A binder at this site on the nitroreductase TM1586 domain-containing protein from Lachnospiraceae faced a mixed chemical problem. The target presented a strand with backbone hydrogen bonds to satisfy, beside a helix bearing both nonpolar side chains and lysines. All structures and binding effects described here were computed predictions, not measurements.

Target sequence: MVFSKKIYLSPDIKKDYRKYMRSLKMNKSGFLLYLVVFLEGENSLSLVHNSIFLNNYRKSDALIVGLALGKKAGINLIGNIVEDTYKKRNDFEYYSFFKSEEA

Starting binder, an 84-residue miniprotein: DPNDDEINFGFGPSFLGKSFEETEEYIEEEFGSLMTKEQLEAVLRMLREISKAPKPERAKLLLLLIIAIARILIANDDDDDDDQ

Predicted complex (target, then binder):
């Protein structure tokens, strides 16, 4: 699994970021942990519960661009990412938005 | 079929390259079970206004559509929320 250096974090995640990163790296699902993943093949953002991510996307080329506690917080992160991409780029090129920051 | 655990926001450049019919189908398939018929109809009306707008304005209107969908999903999650 690959984490963006420009990862978006809900407030509760920010307080305990290392805890949640450790849990994911050890393939342990969290109760309310949701991931925002970028799917390069579709150039899209998905909000995925961590249990679904660990089962379905762990081996994929999905880039983790957000972590949130709860579905609402995750949806808010998607809104923030879309708005920031548009403000910075005047488009919806999420790949360029995140990958240019990775380079 | 409430899919609370995976929601795809396929609103990138490939979305702007799709026909509006393809986009309507996508919205219905991905979000139709997550909102009321009235909410879905409002979203589809916004999409139709995007199709009528001048091309330079479409990206901003699409941002507003994505934000509107996100707000609907957040509001409906309160009704679907089993937390206590």
């Amino acid at each position: 699994m690959v984490f963006s250096k420009k990862i978006y974090l809900s407030p509760d995640i920010k307080k305990d970021y290392r805890k949640y990163m450790r849990s994911l790296k050890m393939n342990k699902s969290g109760f309310l942990l949701y991931l925002v993943v970028f799917l390069e093949g579709e150039n899209s953002l998905s909000l995925v519960h961590n249990s679904i991510f660990l089962n379905n996307y762990r081996k994929s080329d999905a880039l983790i661009v957000g972590l949130a506690l709860g579905k609402k917080a995750g949806i808010n992160l998607i809104g923030n990412i879309v708005e920031d991409t548009y403000k910075k780029r005047n488009d919806f090129e999420y790949y360029s938005f995140f990958k240019s920051e990775e380079a | 079929d409430p899919n609370d655990d995976e929601i795809n926001f396929g609103f990138g450049p490939s979305f702007l390259g799709k026909s509006f019919e393809e986009t309507e189908e996508y919205i219905e398939e991905e979000f139709g079970s997550l909102m009321t018929k009235e909410q879905l109809e409002a979203v589809l009306r916004m999409l139709r206004e995007i199709s009528k707008a001048p091309k330079p304005e479409r990206a901003k209107l699409l941002l507003l559509l994505i934000i509107a969908i996100a707000r609907i999903l957040i509001a409906n999650d309160d009704d679907d929320d089993d937390d206590q």

The starting design paired its own strand with the target's and laid its third helix against the target's helix. It served as the running best until a mutant surpassed it. Residues below belong to the binder unless assigned to the target.

## Mutant 1: positions 6, 9 and 66

This mutant changed Glu6 to Ile, Phe9 to Val and Ile66 to Trp. Glu6 had touched target Val48 and Ile52 and hydrogen-bonded to target Tyr57, while Phe9 met target Ile78 and Ile66 met target Val82. Once these changes were introduced, the predicted interaction weakened greatly. No reliable complex emerged, and no single change could be blamed.

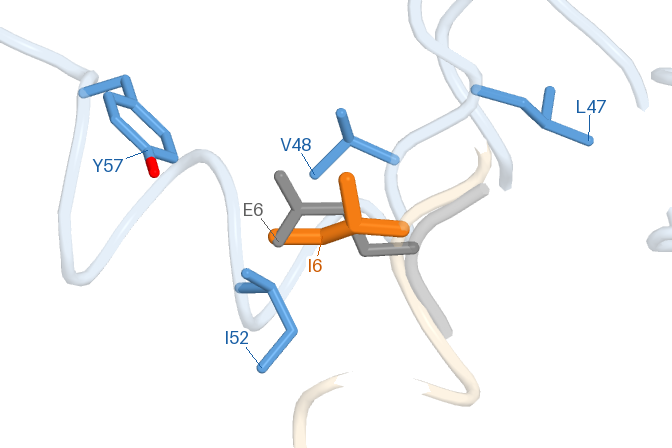
Glu6 to Ile near target Leu47, Val48, Ile52 and Tyr57, with the old side chain gray, the new one orange and the target's residues blue. Here and below, any dashes link polar atoms that lie close in one sampled model; the text goes by what most predictions agree on, which may be fewer bonds.

## Mutant 2: position 6

Glu6 to Ile was next made alone, replacing the strand residue bonded to target Tyr57. From what the model said, it likely diminished binding. Isoleucine still touched target Val48 and Ile52 but lost Tyr57, suggesting that nonpolar contact could not replace the carboxylate's hydrogen bond.

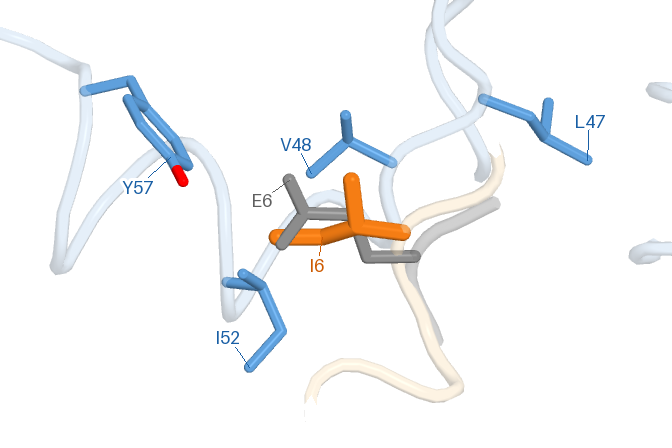
Glu6 to Ile beside target Val48, Ile52 and Tyr57.

## Mutant 3: positions 4 and 8

Asp4 to Glu lengthened a loop residue salt-bridged to target Lys71, and Asn8 to Leu replaced a strand residue hydrogen-bonded to target Ser44 and Ser46. Per the model, the pair probably lowered affinity sharply. The binder could not be placed with confidence. Leucine's side chain cannot hydrogen-bond to serines, a plausible cost, though the longer acid may also have contributed.

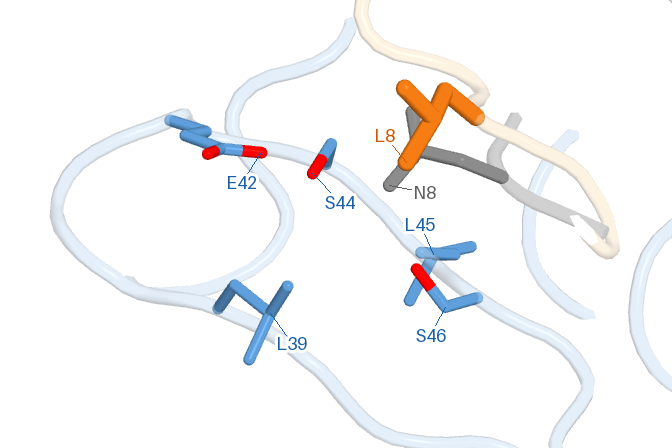
Asn8 to Leu near target Ser44, Leu45 and Ser46.

## Mutant 4: positions 7 and 13

Ile7 to Leu and Pro13 to Leu came together. Ile7 had paired through its backbone with target Leu47, and Pro13 rested on target Asn43, Phe92 and Glu93. With both in place, predicted binding fell steeply, leaving no dependable pose. Beta-branched isoleucine favors strands and proline stiffens loops, so either change might have loosened the binding segment.

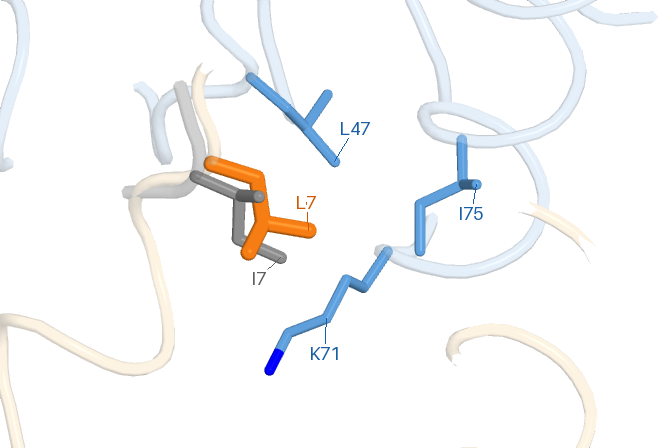
Ile7 to Leu near target Leu47, Lys71 and Ile75.

## Mutant 5: position 9

Phe9 to Ser altered a strand residue that bonded through its backbone to target Leu45 and set its ring against target Ile78. The model indicated that this alone likely diminished binding greatly. No trustworthy complex formed. Serine can make the same backbone bonds, so the loss probably reflected the missing nonpolar bulk.

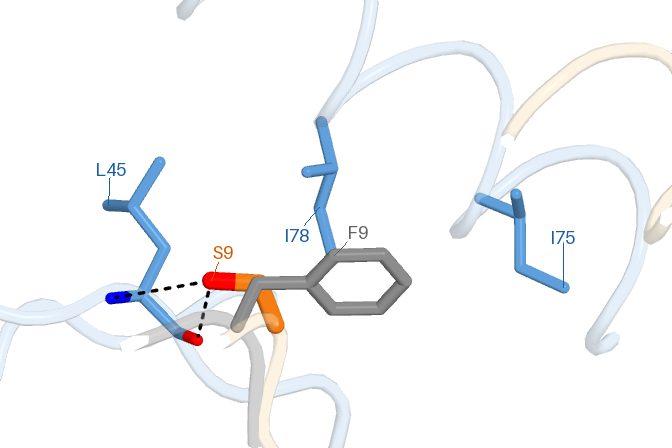
Phe9 to Ser among target Leu45, Ile75 and Ile78.

## Mutant 6: positions 9 and 12

Phe9 to Leu, facing target Ile78, was combined with Gly12 to Asn, in a loop that grazed target Asn43 and Phe92. Per the model, affinity probably dropped sharply, and the binding mode became uncertain. Leucine, like valine and serine, may have been too small to replace the ring, although losing glycine's flexibility could also have mattered.

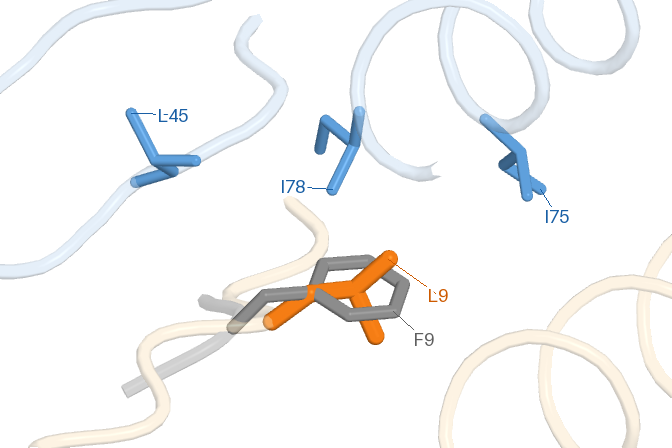
Phe9 to Leu among target Leu45, Ile75 and Ile78.

## Mutant 7: positions 4, 16 and 63

The changes were Asp4 to Ser, Leu16 to Met and Leu63 to Ala. Asp4 had paired with target Lys71, Leu16 had no consistent partner, and Leu63 lay against target Val82, Tyr86 and Phe92. Once they were introduced, the modelled interaction weakened greatly and lacked a reliable geometry. Removing the charge or hollowing out the nonpolar contact could each have been responsible.

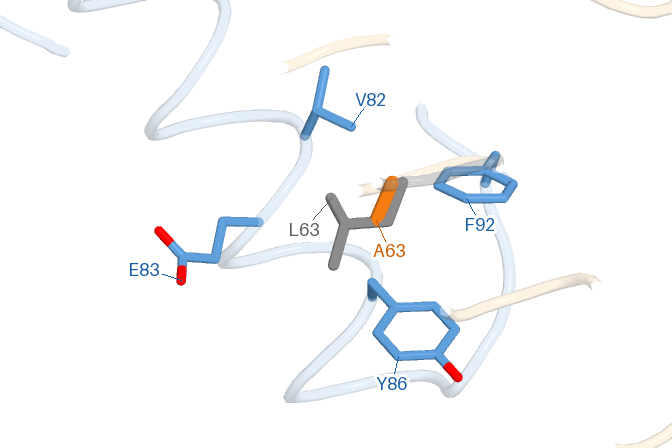
Leu63 to Ala, laid onto the earlier design's pose, near target Val82, Glu83, Tyr86 and Phe92.

## Mutant 8: positions 11, 14 and 73

This mutant changed Phe11 to Met, Ser14 to Thr and Leu73 to Met. The backbone of Phe11 had bonded to target Tyr94, while Ser14 and Leu73 only brushed target Glu42 and Ile75, respectively. From what the model said, binding likely suffered severely. The binder found no convincing placement, which these sparse contacts did not explain.

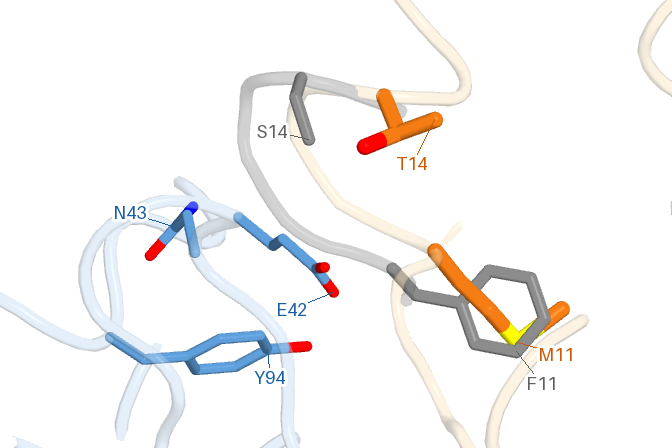
Phe11 to Met and Ser14 to Thr near target Glu42, Asn43 and Tyr94.

## Mutant 9: positions 5, 6 and 78

Asp5 to Gly, Glu6 to Leu and Asp78 to Asn each removed an acid. Asp5 had touched target His49 and Ile52, Glu6 had bonded to target Tyr57, and Asp78 had formed a salt bridge with target Lys72. Per the model, the set probably lowered affinity. Gly5 kept only its backbone bond to target His49, Leu6 touched only target Val48, and Asn78 hydrogen-bonded to target Lys72. Losing the tyrosine bond echoed mutant 2, though its share was not isolated.

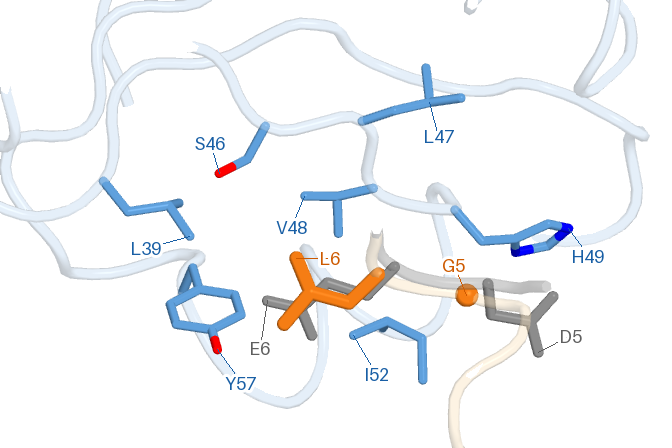
Asp5 to Gly and Glu6 to Leu near target Val48, His49, Ile52 and Tyr57.

## Mutant 10: positions 5, 12 and 74

Asp5 to Asn, Gly12 to Arg and Ile74 to Tyr were combined. Asp5 had adjoined target His49, Gly12 skimmed target Asn43 and Phe92, and helical Ile74 touched target Lys72, Ile75 and Asn76. With these changes, the predicted interaction weakened greatly. No credible pose remained, and crowding by either larger side chain was only a possible cause.

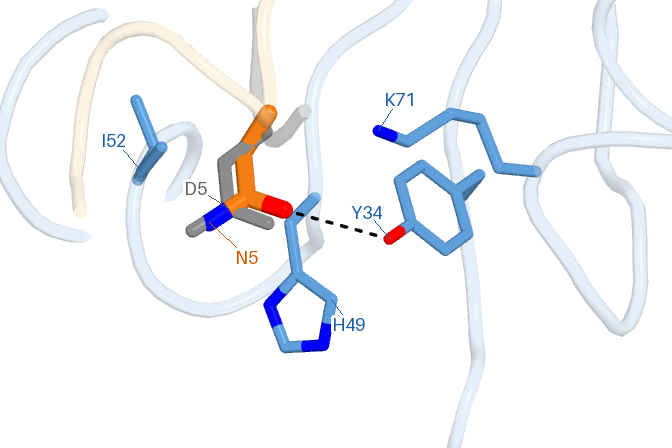
Asp5 to Asn near target Tyr34, His49, Ile52 and Lys71.

## Mutant 11: position 60

Lys60 to Asp reversed the charge of a third-helix residue in glancing contact with target Tyr86. The model suggested that this likely diminished binding, and the pose became uncertain. So slight a contact explained little, although aspartate's poor helix propensity might have unsettled the helix.

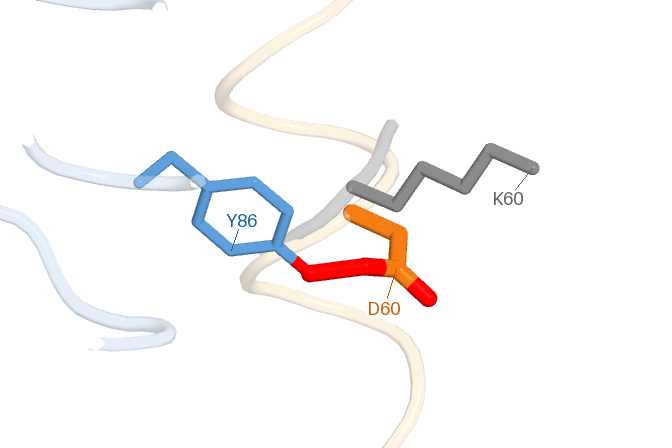
Lys60 to Asp beside target Tyr86.

## Mutant 12: positions 62 and 67

Leu62 to Met and Ile67 to Leu altered third-helix residues lying against target Phe92 and Gly79, respectively. Per the model, the pair probably boosted affinity, and it became the running best. Both partners were retained, while Ala59 gained target Tyr86 and Glu6 lost target Ile52. Leucine suits helices better than isoleucine and may have fitted better over the small glycine, but the changes were not tested separately.

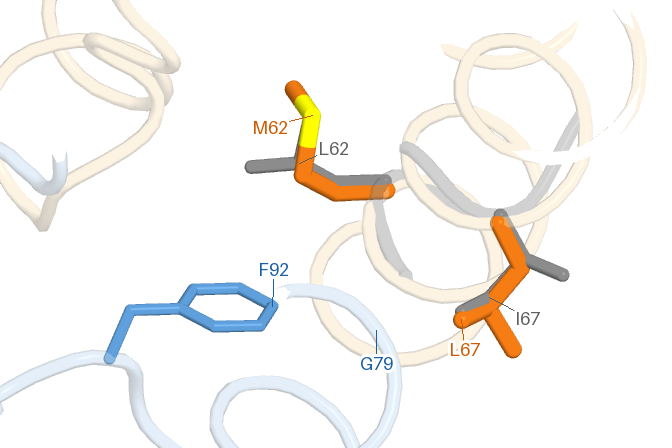
Leu62 to Met and Ile67 to Leu with target Phe92 and Gly79.

## Mutant 13: positions 63 and 66

Leu63 to Glu and Ile66 to Leu were made in the new running best. Both old residues had touched target Val82, and Leu63 also met target Glu83, Tyr86 and Phe92. Once these changes were introduced, predicted binding weakened drastically, with no reliable complex. As with alanine, position 63 had lost its nonpolar bulk, and a carboxylate near target Glu83 may have added repulsion. A contribution from Leu66 could not be excluded.

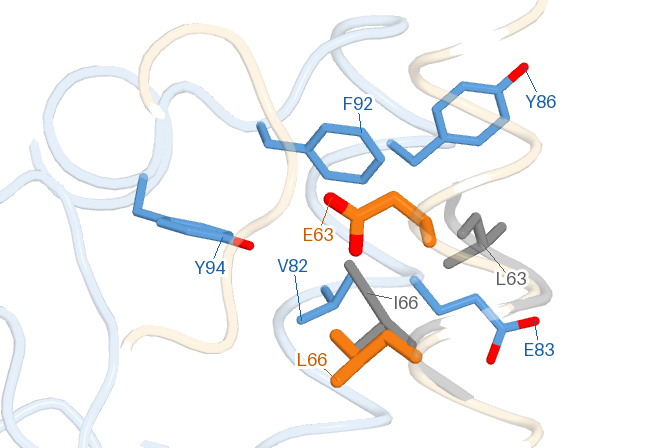
Leu63 to Glu and Ile66 to Leu, laid onto the earlier design's pose, near target Val82, Glu83, Tyr86 and Phe92.

## Mutant 14: positions 59 and 74

Ala59 to Leu and Ile74 to Phe enlarged helical residues that had touched target Tyr86 and target Lys72 and Ile75, respectively. From what the model said, they likely diminished binding greatly. Leu59 met target Phe92 instead, and Phe74 exchanged target Ile75 for Asn76. Arg71 gained a salt bridge to target Glu83, but contacts of Asp5, Pro13 and Leu63 were lost. The added bulk may have shifted the helix.

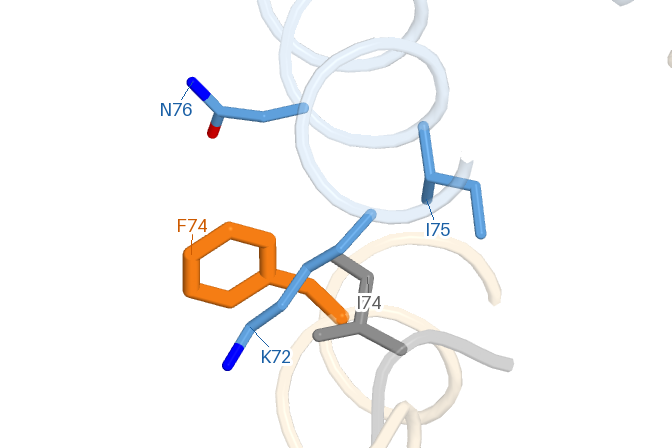
Ile74 to Phe beside target Lys72, Ile75 and Asn76.

## Mutant 15: position 77

Asp77 to Thr neutralized a tail residue that touched target Lys71 and Lys72 and formed a salt bridge with the former. Per the model, this probably raised affinity, and the mutant became the running best. Thr77 kept both neighbors and added a backbone hydrogen bond to target Lys72, whose contact passed from Asp78 to Asp79. The tail perhaps settled more favorably, outweighing the exposed salt bridges lost at positions 77 and 78.

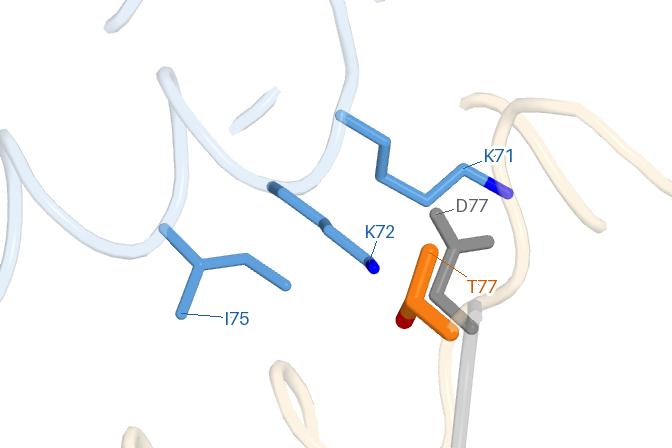
Asp77 to Thr beside target Lys71, Lys72 and Ile75.

## Mutant 16: positions 23, 62 and 71

Thr23 to Met, Met62 to Leu and Arg71 to Lys came together. Of the old residues, only Met62 had a steady partner, target Phe92. With these changes, the predicted interaction strengthened, and all were kept. The restored leucine still touched target Phe92, while Met23 and the binder's Lys71 made no lasting target contact. The contacts did not explain the gain, which might have arisen within the binder's fold.

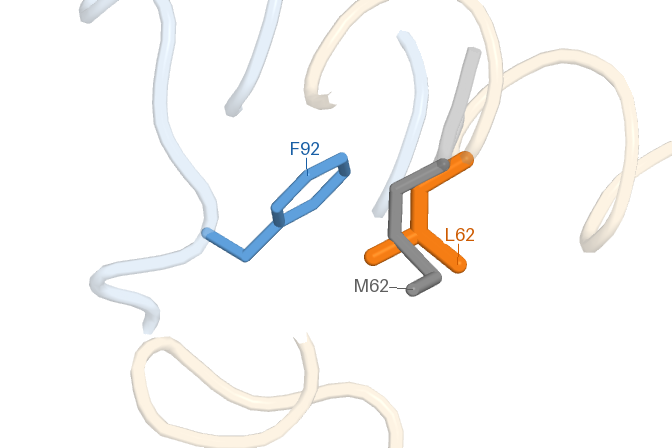
Met62 to Leu against target Phe92.

## What the predictions favored

Mutant 16 was the best design overall, with a confidently modelled interface and far better predicted binding than the start. It retained Thr23 to Met, Ile67 to Leu, Arg71 to Lys and Asp77 to Thr.

Final sequence: DPNDDEINFGFGPSFLGKSFEEMEEYIEEEFGSLMTKEQLEAVLRMLREISKAPKPERAKLLLLLILAIAKILIANTDDDDDDQ

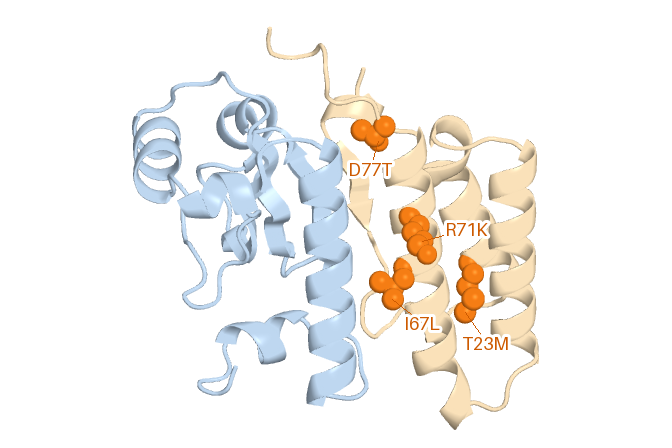
The final complex, with the target pale blue, the binder pale orange and side chains that differ from the start as orange spheres.

The predictions favored an intact strand paired with target Leu45, Leu47 and His49. Single changes supported a hydrogen-bonding side chain, glutamate, at position 6 for target Tyr57 and a large nonpolar ring at position 9 for target Ile78. Combined changes suggested, less firmly, keeping Asp4 for target Lys71, Asn8 for target Ser44 and Ser46, and the Gly12–Pro13 loop.

On the helix, the predictions favored medium-sized nonpolar side chains: leucine or methionine at 62 against target Phe92, Leu63 and Ile66 over target Val82, Leu67 over target Gly79, and Ile74 beside target Ile75. Near the target's lysines, threonine was preferred to aspartate at 77. They argued against a nonpolar residue at 6, a smaller one at 9 and aspartate at 60, and more tentatively against shrinking or charging 63 or placing aromatic bulk at 66 or 74.